The surface covered by this antibody Fv is a largely helical patch on a CUT domain-containing protein from Protostomia. Leucines and an isoleucine lie around a short turn made of an aspartate and a proline, with polar loops nearer the target's N-terminus off to one side. Every structure and outcome described here is a computational prediction, and none comes from an assay.

Target sequence: GHSAENDYMAPNNVNKNVENNQELDTFEITTKVKEVLQFHNLGQKLFGEAVLGLSQGSVSELLSKPKPWHMLSLKGREPFLKMHLWLLDPLSISRLK

Starting design: VH: QVQLVQSGAEVKKPGSSVKVSCKASGGSISDYVISWVRQAPGQGLEWMGWIVLIENLANYAQKFQGRVIITADESSNTAYMELNSLKSEDTAVYYCAKDKIRINGLIRYVGSGLLDIWGQGTMVTVSS VL: DIVLTQTPLSLPVSLGDQASISCRSSQSVVDDEGNTYLHWYLQKPGQSPKLLIYKVSNRFSGVPDRFSGSGSGTDFTLKISRVEAEDLGVYFCSQLGSGARITFGAGTKLELK

This is the structural model for those sequences.
């Protein structure tokens, strides 16, 4: 439209991030996290504090009763994005140990 | 043999956006991690982010968080990098490069950061 | 993020010389199986980078045995036993780091004296 000359005069730093362009299976993510923690004999408390910045009670509830992605706010999606990245990072286990 | 072919050079004005494409052949983009790496004239390599299509996830370097969007389209076997709010400092050659997804039973990994196949590069020039 | 420091930034050589390039990381990163994700690339003039060495010491397919990688912890070295003309260019180390993010060293230009 009319905006070629206006682009660099206006604040056009609209944040777009990965959670706006993706849908994640929160049940699959939490299931995999629990399985990986059990396999490596790591507790949910350590995981929650180190990876998510959450208390033991909060991380236990999140892992046992995850809401579907579509029902989550942007803030509510953050722990699942962190968990998804944690699962994909080959250094994740060594950092918790 | 896998190949990555990128879209042609672009000249852009400050404040605008650019979207570079990276088409894979000889394999499915769903089997890869596609990273984007840029190189300003006379400078080194700077990782911008990656996408893992099968996991529907993109990850970005802190510096580019909020300005870059990395996507992929399985039907066209093509990955894309869009950089918004362009500045003269964004003048660079932009490369796509592939790593493989490693699978260990229940876990998929983004690989080891091992970029074994690179596109030819796309020059983006930002000038008034 | 991990910072990779390469030295030297410029390495003038004669053909046939041995060359040695250092890469030092700000943090040691090793997975639970003992792998260190430190890699080396060569970028010849006008070309895309090409993988040479992966996971410290493994030569990529087609890379001559005059290239060798070594190191542990935070200190890594790429050696070329006898430099040939085709080896000239810029060498980059890279490492997979925190949050599965990649970083590169600043590069070392291998050039004729």
């Amino acid at each position: 439209g009319h905006s070629a000359e206006n682009d660099y005069m206006a604040p056009n730093n609209v944040n777009k991030n990965v959670e706006n362009n993706q849908e994640l299976d929160t049940f699959e993510i939490t299931t995999k996290v629990k399985e990986v923690l059990q396999f490596h004999n790591l507790g949910q408390k350590l995981f929650g504090e180190a990876v998510l910045g959450l208390s033991q009670g909060s991380v236990s509830e999140l892992l046992s009763k995850p809401k579907p992605w579509h029902m989550l706010s942007l803030k509510g999606r953050e722990p699942f994005l962190k968990m998804h990245l944690w699962l994909l990072d080959p250094l994740s286990i060594s950092r918790l140990k | 043999q896998v190949q990555l072919v990128q879209s042609g050079a672009e000249v852009k004005k400050p404040g605008s956006s650019v979207k570079v494409s990276c088409k894979a052949s000889g394999g499915s983009i769903s089997d890869y991690v596609i990273s984007w790496v840029r190189q300003a004239p006379g400078q080194g390599l700077e990782w911008m982010g990656w996408i893992v299509l099968i996991e529907n996830l993109a990850n970005y370097a802190q510096k580019f968080q909020g300005r870059v969007i990395i996507t992929a389209d399985e039907s066209s076997n093509t990955a894309y990098m869009e950089l918004n709010s362009l500045k003269s400092e964004d003048t660079a050659v932009y490369y796509c490069a592939k790593d493989k997804i490693r699978i260990n039973g229940l876990i998929r990994y983004v690989g080891s950061g091992l970029l074994d196949i690179w596109g030819q590069g796309t020059m983006v020039t930002v000038s008034s | 993020d991990i910072v990779l420091t390469q030295t030297p930034l410029s390495l003038p050589v004669s053909l046939g010389d041995q060359a040695s390039i250092s890469c030092r990381s700000s943090q040691s990163v090793v997975d639970d199986e003992g792998n260190t994700y430190l890699h080396w690339y060569l970028q010849k003039p006008g070309q895309s980078p090409k993988l040479l060495i992966y996971k410290v010491s493994n030569r990529f397919s087609g890379v001559p045995d005059r290239f060798s990688g070594s190191g542990s912890g935070t200190d890594f070295t790429l050696k070329i036993s006898r430099v040939e003309a085709e080896d000239l260019g810029v060498y980059f180390c890279s490492q997979l780091g925190s949050g599965a993010r990649i970083t590169f060293g600043a590069g070392t230009k291998l050039e004729l004296k």

Residues are numbered sequentially along each chain, not by an antibody numbering scheme. Binder residues are marked heavy-chain or light-chain, and all others belong to the target. Each round applies one or more replacements to the working design, the best so far, and is judged against it.

Problem: Heavy-chain Glu55, in CDR-H2, rests against the target's Leu88. What does E55F do?

Solution: The variant is predicted to bind worse, and the model cannot place it reliably. A greasy neighbour is evidently not enough to recommend an aromatic ring, perhaps because this position is partly exposed to water.

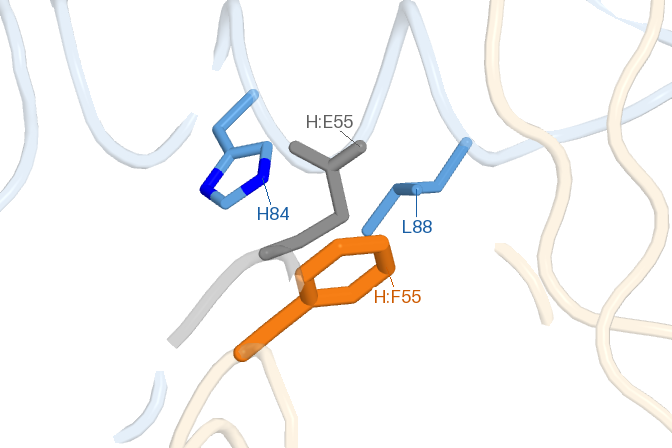
Heavy-chain E55F near His84 and Leu88, with the old side chain gray, the new one orange and target residues blue. Each close-up shows one of several predicted models, with close polar atoms joined by dashes; a bond that most other predictions lack is treated as absent in the text.

Problem: Heavy-chain Leu57, also in CDR-H2, nestles among the target's Gln22, His84, Leu85 and Leu88. How does L57H fare?

Solution: It is a far poorer predicted binder, with no dependable pose. A flat, polar imidazole probably fits badly where leucine meets other leucines.

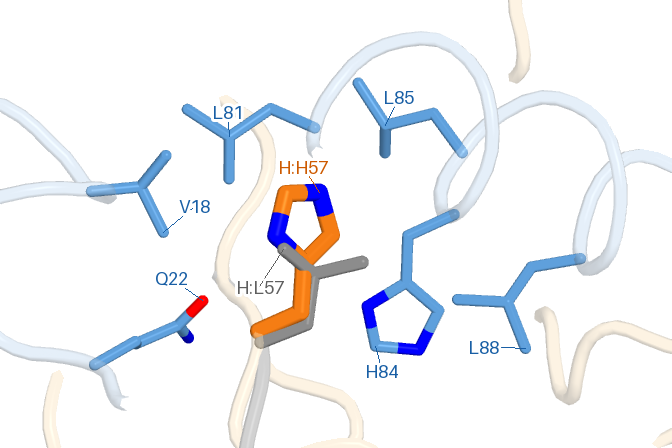
Heavy-chain L57H laid onto the earlier design's pose, near Gln22, His84, Leu85 and Leu88.

Problem: Light-chain Ala100, in CDR-L3, touches the target's Asp89 and hydrogen-bonds to it through its own backbone. What follows from A100L?

Solution: The replacement is predicted to be harmful, and the binding arrangement becomes uncertain. Leucine's particular shape may not fit beside Asp89 in this design.

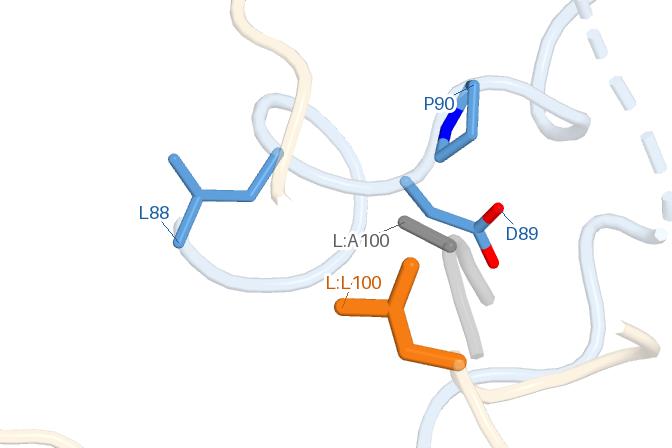
Light-chain A100L beside Leu88, Asp89 and Pro90.

Problem: Heavy-chain Glu55 still lies against the target's Leu88. What happens with the aliphatic replacement E55L?

Solution: This variant is also predicted to bind worse and lacks a trustworthy pose. Since neither phenylalanine nor leucine serves here, glutamate's polar end probably matters.

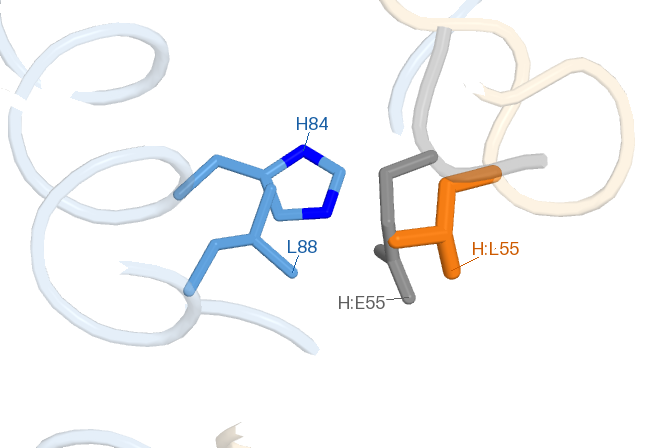
Heavy-chain E55L near His84 and Leu88.

Problem: Heavy-chain Leu106 contacts the target's Glu35. Light-chain Asp32 meets Ile93, light-chain Tyr37 lies on Pro90 and Leu91, and light-chain Ser98 grazes Asp89 and Arg95. What comes of heavy-chain L106I with light-chain D32L/Y37W/S98V?

Solution: The combination is predicted to be damaging. Making the interface greasier in several places does not help here, but without a reliable pose or separate tests, no single replacement can be blamed.

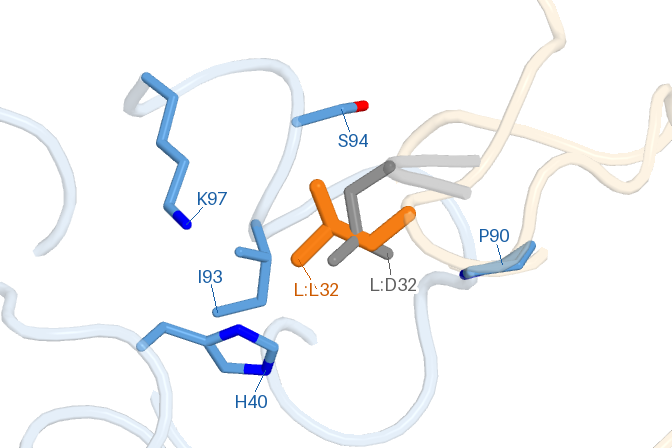
Light-chain D32L near His40, Pro90, Ile93 and Ser94.

Problem: Heavy-chain Ile107, in CDR-H3, only brushes the target's Val36 and Leu87. What is the effect of I107M?

Solution: The result is a poorer predicted binder whose placement is unsure. So light a contact explains little, though flexible methionine may support the loop less well than branched isoleucine.

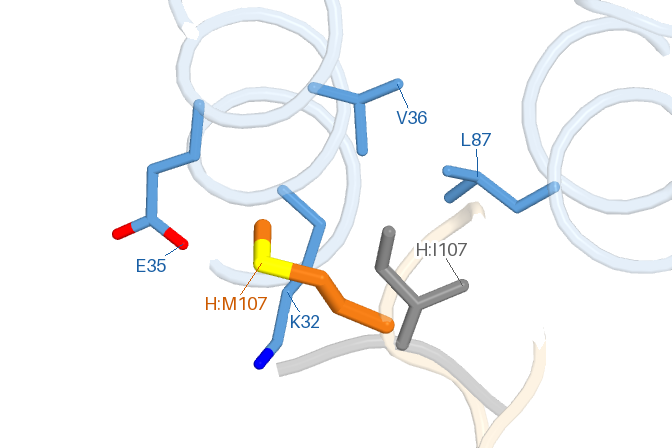
Heavy-chain I107M near Lys32, Glu35, Val36 and Leu87.

Problem: Heavy-chain Tyr109, in CDR-H3, sits against the target's Pro90. What happens when Y109F removes its hydroxyl?

Solution: The replacement is predicted to be harmless but brings no gain, so tyrosine stays. In a shifted pose, the ring touches Asp89 as well as Pro90, while heavy-chain Leu57 loses Leu88. The hydroxyl appears dispensable.

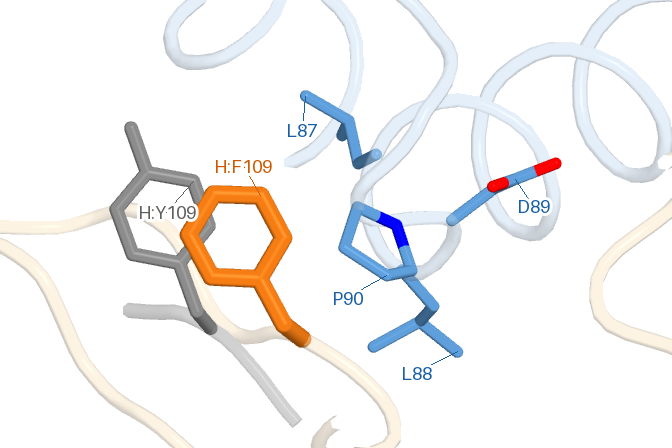
Heavy-chain Y109F beside Leu87, Leu88, Asp89 and Pro90.

Problem: Heavy-chain Leu106 touches the target's Glu35, and heavy-chain Arg108 skims Leu87 and Leu88. Heavy-chain Val110 lies against Leu88 and shares a backbone-to-backbone hydrogen bond with it, while light-chain Tyr37 covers Pro90 and Leu91. How does heavy-chain L106Y/R108H/V110Y with light-chain Y37L fare?

Solution: It is predicted to bind far worse, and no convincing pose emerges. Crowding the backbone pairing with Leu88 or removing the ring over Pro90 could each be costly, but this round cannot separate the causes.

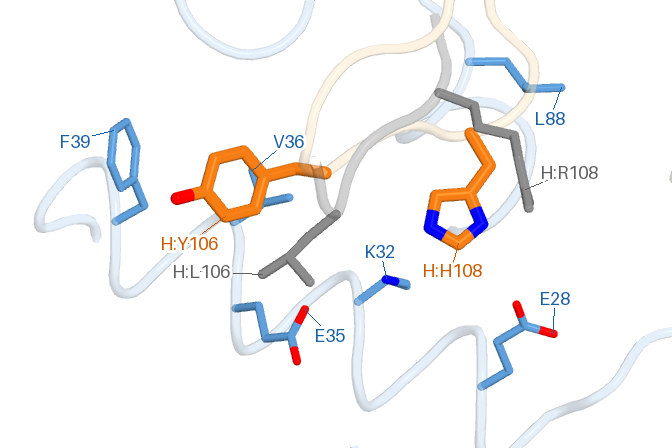
Heavy-chain L106Y/R108H near Lys32, Glu35, Val36, Phe39 and Leu88.

Problem: Heavy-chain Leu114, in CDR-H3, has no lasting contact with the target. What does L114A do?

Solution: The variant is a far better predicted binder and becomes the working design. Alanine makes no steady contact either, but the pose shifts. Heavy-chain Tyr60 now reaches the target's Asn12, light-chain Ser98 hydrogen-bonds to Arg95, and light-chain Arg101 hydrogen-bonds to the backbone of Asp7. Heavy-chain Val110 gives up its packing against Leu88. The effect is presumably indirect, with a smaller side chain letting the loop or the paired domains settle differently.

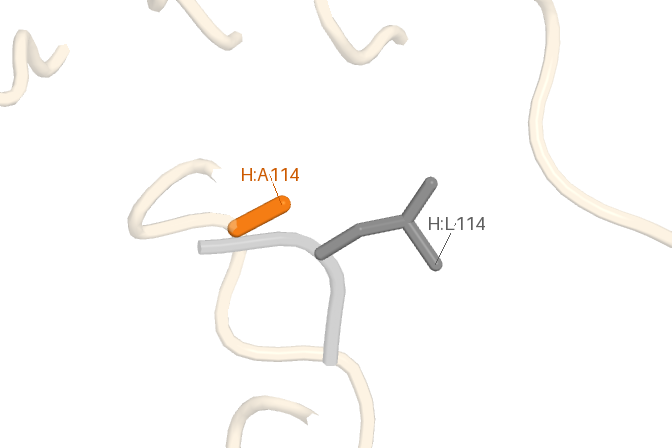
Heavy-chain L114A, with no target residue close enough to be drawn.

Problem: In the new working design, heavy-chain Leu57 lies against the target's His84, Leu85 and Leu88. What follows from L57S?

Solution: This replacement is predicted to be severely damaging, leaving the pose unresolved. Serine is small and histidine is large, yet both are polar, which suggests that the site needs nonpolar bulk.

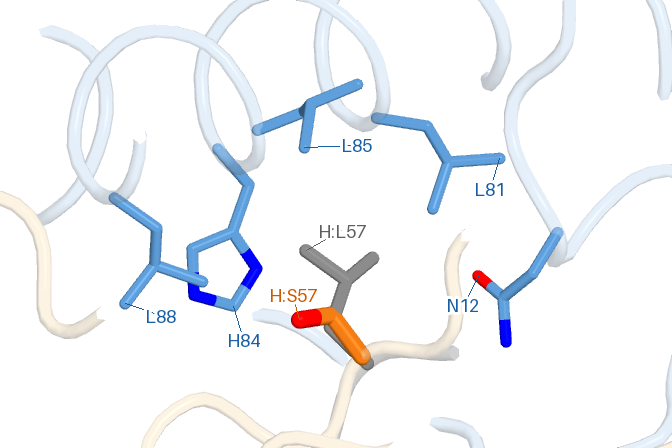
Heavy-chain L57S laid onto the earlier design's pose, near Leu81, His84, Leu85 and Leu88.

Problem: Heavy-chain Leu57 has those same neighbours, and heavy-chain Asn59 also touches the target's Leu85. Heavy-chain Arg102 grazes Pro90, and the backbone of light-chain Gly99 hydrogen-bonds to Asp89. What comes of heavy-chain L57E/N59G/R102K with light-chain G99R?

Solution: The set is predicted to bind far worse and cannot be placed with confidence. A charge at heavy-chain position 57 is a plausible culprit given the earlier polar replacements, although the other changes may contribute.

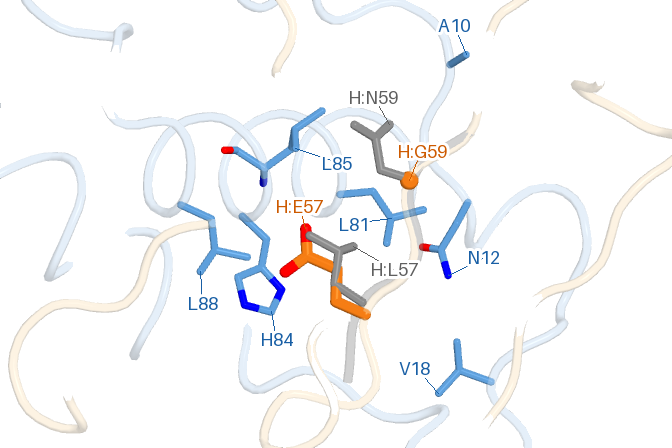
Heavy-chain L57E/N59G laid onto the earlier design's pose, near Asn12, His84, Leu85 and Leu88.

Problem: Light-chain Ser98, in CDR-L3, contacts the target's Asp7 and Arg95 and hydrogen-bonds to the latter. How does S98G fare?

Solution: Removing the side chain is predicted to be harmful. The pose moves, and glycine's backbone bonds to Asp89. Light-chain Gln27 picks up Arg95, and heavy-chain Val110 regains Leu88. However, heavy-chain Tyr60 leaves Asn12, light-chain Val29 leaves Leu91, and light-chain Arg101 loses its bond to Asp7. A side chain reaching toward Asp7 and Arg95 seems to help seat this edge of the interface.

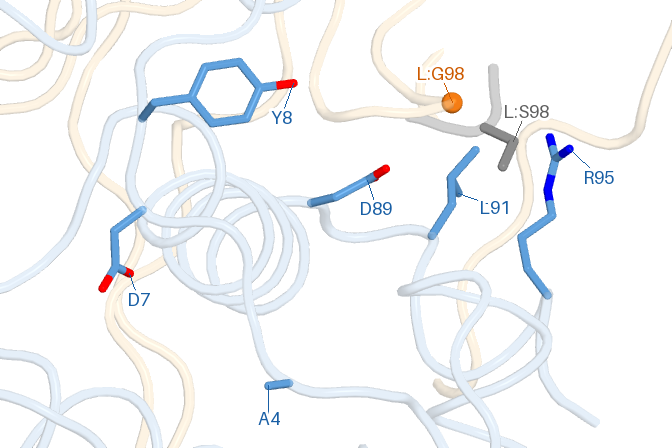
Light-chain S98G near Asp7, Tyr8, Asp89, Leu91 and Arg95.

Problem: Heavy-chain Ala58, in CDR-H2, makes glancing contact with the target's Asn12. What is the effect of A58T?

Solution: The variant is a poorer predicted binder. Threonine finds no steady partner, the pose shifts, and the links from heavy-chain Tyr60 to Asn12 and light-chain Arg101 to Asp7 disappear. A branched side chain may keep the target's N-terminal loop from lying close.

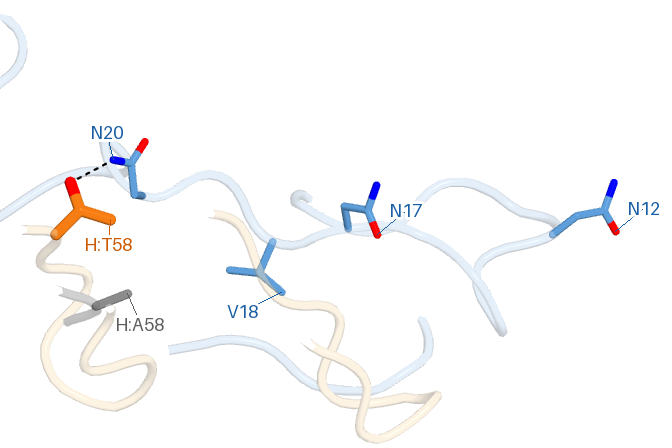
Heavy-chain A58T near Asn12, Asn17, Val18 and Asn20.

Problem: Light-chain Ala100 still touches the target's Asp89 and bonds to it through the backbone. What happens with A100I?

Solution: The replacement is predicted to be advantageous and joins the working design. Isoleucine reaches Leu85 and Leu88 as well as Asp89, though the backbone bond goes. Heavy-chain Leu57 loses Leu88, heavy-chain Asn59 loses Leu85, and light-chain Arg101 loses its bond to Asp7. Covering the target's leucines from this side probably outweighs those losses. The contrast with A100L may reflect isoleucine's branching next to the backbone, or the heavy-chain L114A adopted in between.

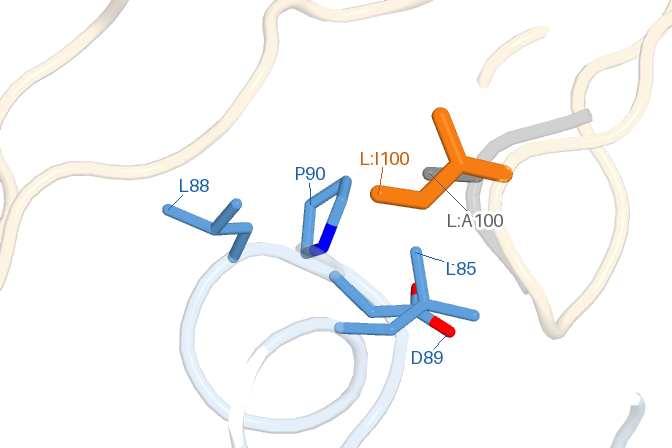
Light-chain A100I beside Leu85, Leu88, Asp89 and Pro90.

Problem: Heavy-chain Leu106 now only skims the target's Glu35, heavy-chain Tyr109 rests on Leu88, and heavy-chain Leu115 has no steady target contact. Light-chain Ser98 hydrogen-bonds to Arg95. What comes of heavy-chain L106F/Y109R/L115F with light-chain S98L?

Solution: The combination is predicted to bind better, and the working design takes on all of it. Heavy-chain Phe106 lies against Lys32 and Glu35. Heavy-chain Arg109 keeps Leu88 and adds hydrogen bonds to Ser92 and the backbone of Asp89, while heavy-chain Phe115 stays clear of the target. Light-chain Leu98 trades serine's bond for contact with Asp7, Tyr8, Leu91 and Arg95. Heavy-chain Trp50 and Val52 also close in on Leu88. Broader packing and the new bonds may both help, but no one replacement can take the credit.

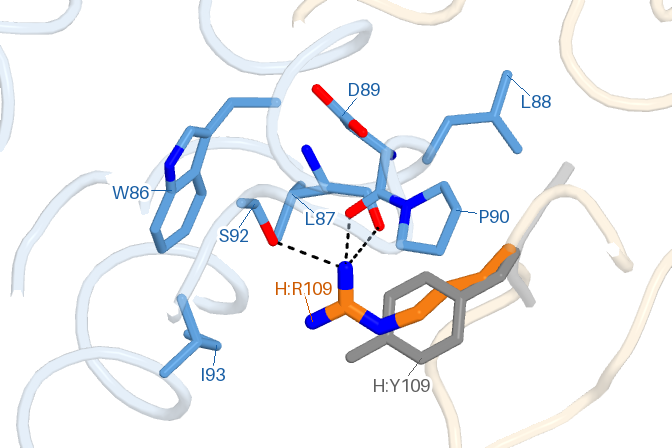
Heavy-chain Y109R near Leu88, Asp89, Pro90 and Ser92.

Problem: Heavy-chain Leu57 contacts the target's Pro11, His84 and Leu85, and heavy-chain Phe106 contacts Lys32 and Glu35. Light-chain Val29 meets Leu91, and the backbone of light-chain Gly99 bonds to Asp89. How does heavy-chain L57I/F106W with light-chain V29A/G99D fare?

Solution: The set is predicted to be tolerated, with no advantage, and is not kept. In a shifted pose, heavy-chain Ile57 holds His84 and Leu85 but not Pro11. Heavy-chain Trp106 extends to Glu28 and Thr31 and hydrogen-bonds to Lys32 and Glu35, while light-chain Ala29 hardly reaches Leu91. Light-chain Asp99 touches Leu85, keeps the backbone bond and forms a salt bridge with Arg95, but sits near the like charge of Asp89. Heavy-chain Arg108 similarly approaches Lys32, and CDR-H2 loses contacts with Val14 and Lys16. The gains and losses appear to cancel.

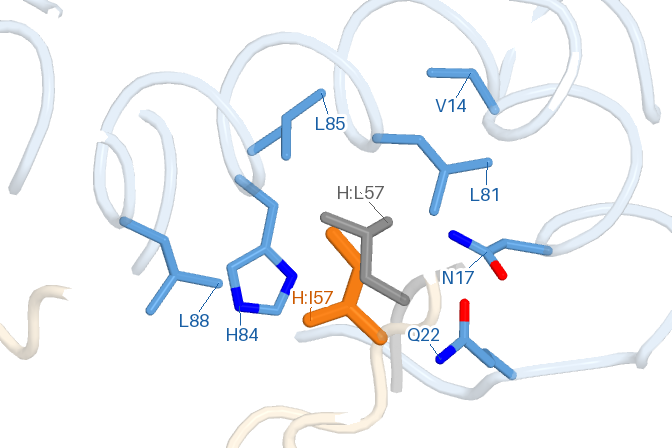
Heavy-chain L57I near Val14, Gln22, His84, Leu85 and Leu88.

Problem: Light-chain Leu98 lies among the target's Asp7, Tyr8, Leu91 and Arg95. What does L98F do?

Solution: The variant is predicted to bind about as well, so leucine stays. Phenylalanine keeps Asp7, Leu91 and Arg95 but drops Tyr8. The site seems to accept either large nonpolar side chain without rewarding the ring.

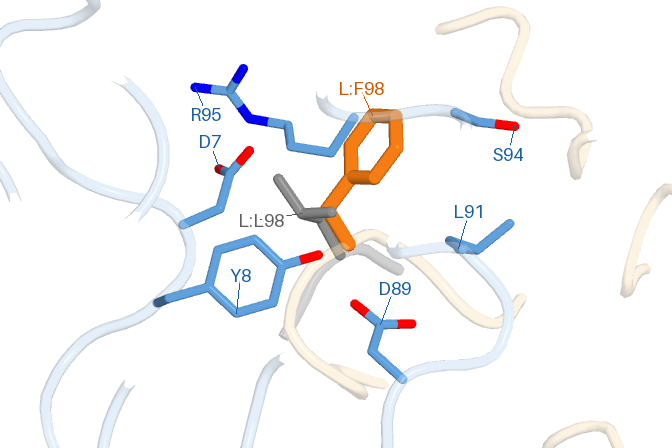
Light-chain L98F near Asp7, Tyr8, Leu91 and Arg95.

The best design overall carries heavy-chain L106F/Y109R/L114A/L115F and light-chain S98L/A100I. It is a far better predicted binder than the starting design, and its interface is modelled with confidence.

Final design: VH: QVQLVQSGAEVKKPGSSVKVSCKASGGSISDYVISWVRQAPGQGLEWMGWIVLIENLANYAQKFQGRVIITADESSNTAYMELNSLKSEDTAVYYCAKDKIRINGFIRRVGSGAFDIWGQGTMVTVSS VL: DIVLTQTPLSLPVSLGDQASISCRSSQSVVDDEGNTYLHWYLQKPGQSPKLLIYKVSNRFSGVPDRFSGSGSGTDFTLKISRVEAEDLGVYFCSQLGLGIRITFGAGTKLELK

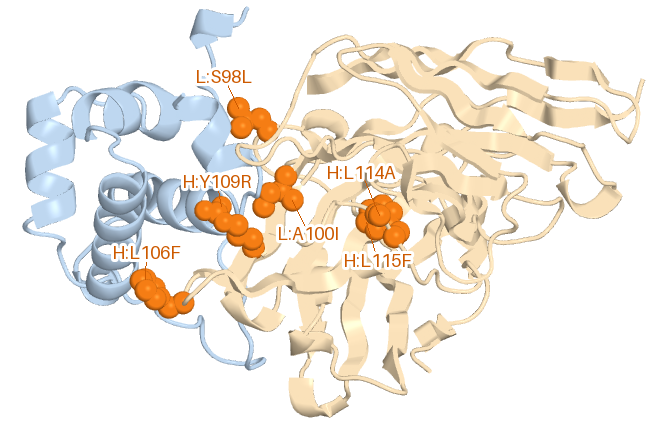
The whole final complex, with the target pale blue, the binder pale orange and side chains that differ from the start as orange spheres.

The predictions favor nonpolar cover for the target's Leu85 and Leu88, supplied between them by heavy-chain Trp50, Val52, Leu57 and Val110 and light-chain Ile100. Heavy-chain position 57 does best with an aliphatic side chain, and every variant with a polar or charged residue there is predicted to bind far worse. Heavy-chain position 55 prefers glutamate to the greasy replacements tried, and in the final model it hydrogen-bonds to His84. Heavy-chain position 58 prefers alanine to threonine, with its backbone pairing with that of Asn12.

Around the target's Asp89 and Pro90, the favored design combines packing with hydrogen bonds. Light-chain Tyr37 and Leu96 cover the proline, while heavy-chain Arg109 and the backbones of heavy-chain Val110 and light-chain Gly99 bond to the stretch from Leu88 to Ser92. Light-chain position 98 benefits from a side chain that reaches Asp7 and Arg95, so glycine is best avoided. At the helix bearing Lys32, Glu35 and Val36, heavy-chain Phe106 and Ile107 fit, though the phenylalanine arrives only as part of a group and methionine at 107 is disfavored.

Added hydrophobic bulk is not rewarded everywhere, and like charges brought together may offset new contacts. Residues that stay off the target also deserve attention, since the largest predicted gain comes from the small alanine at heavy-chain position 114.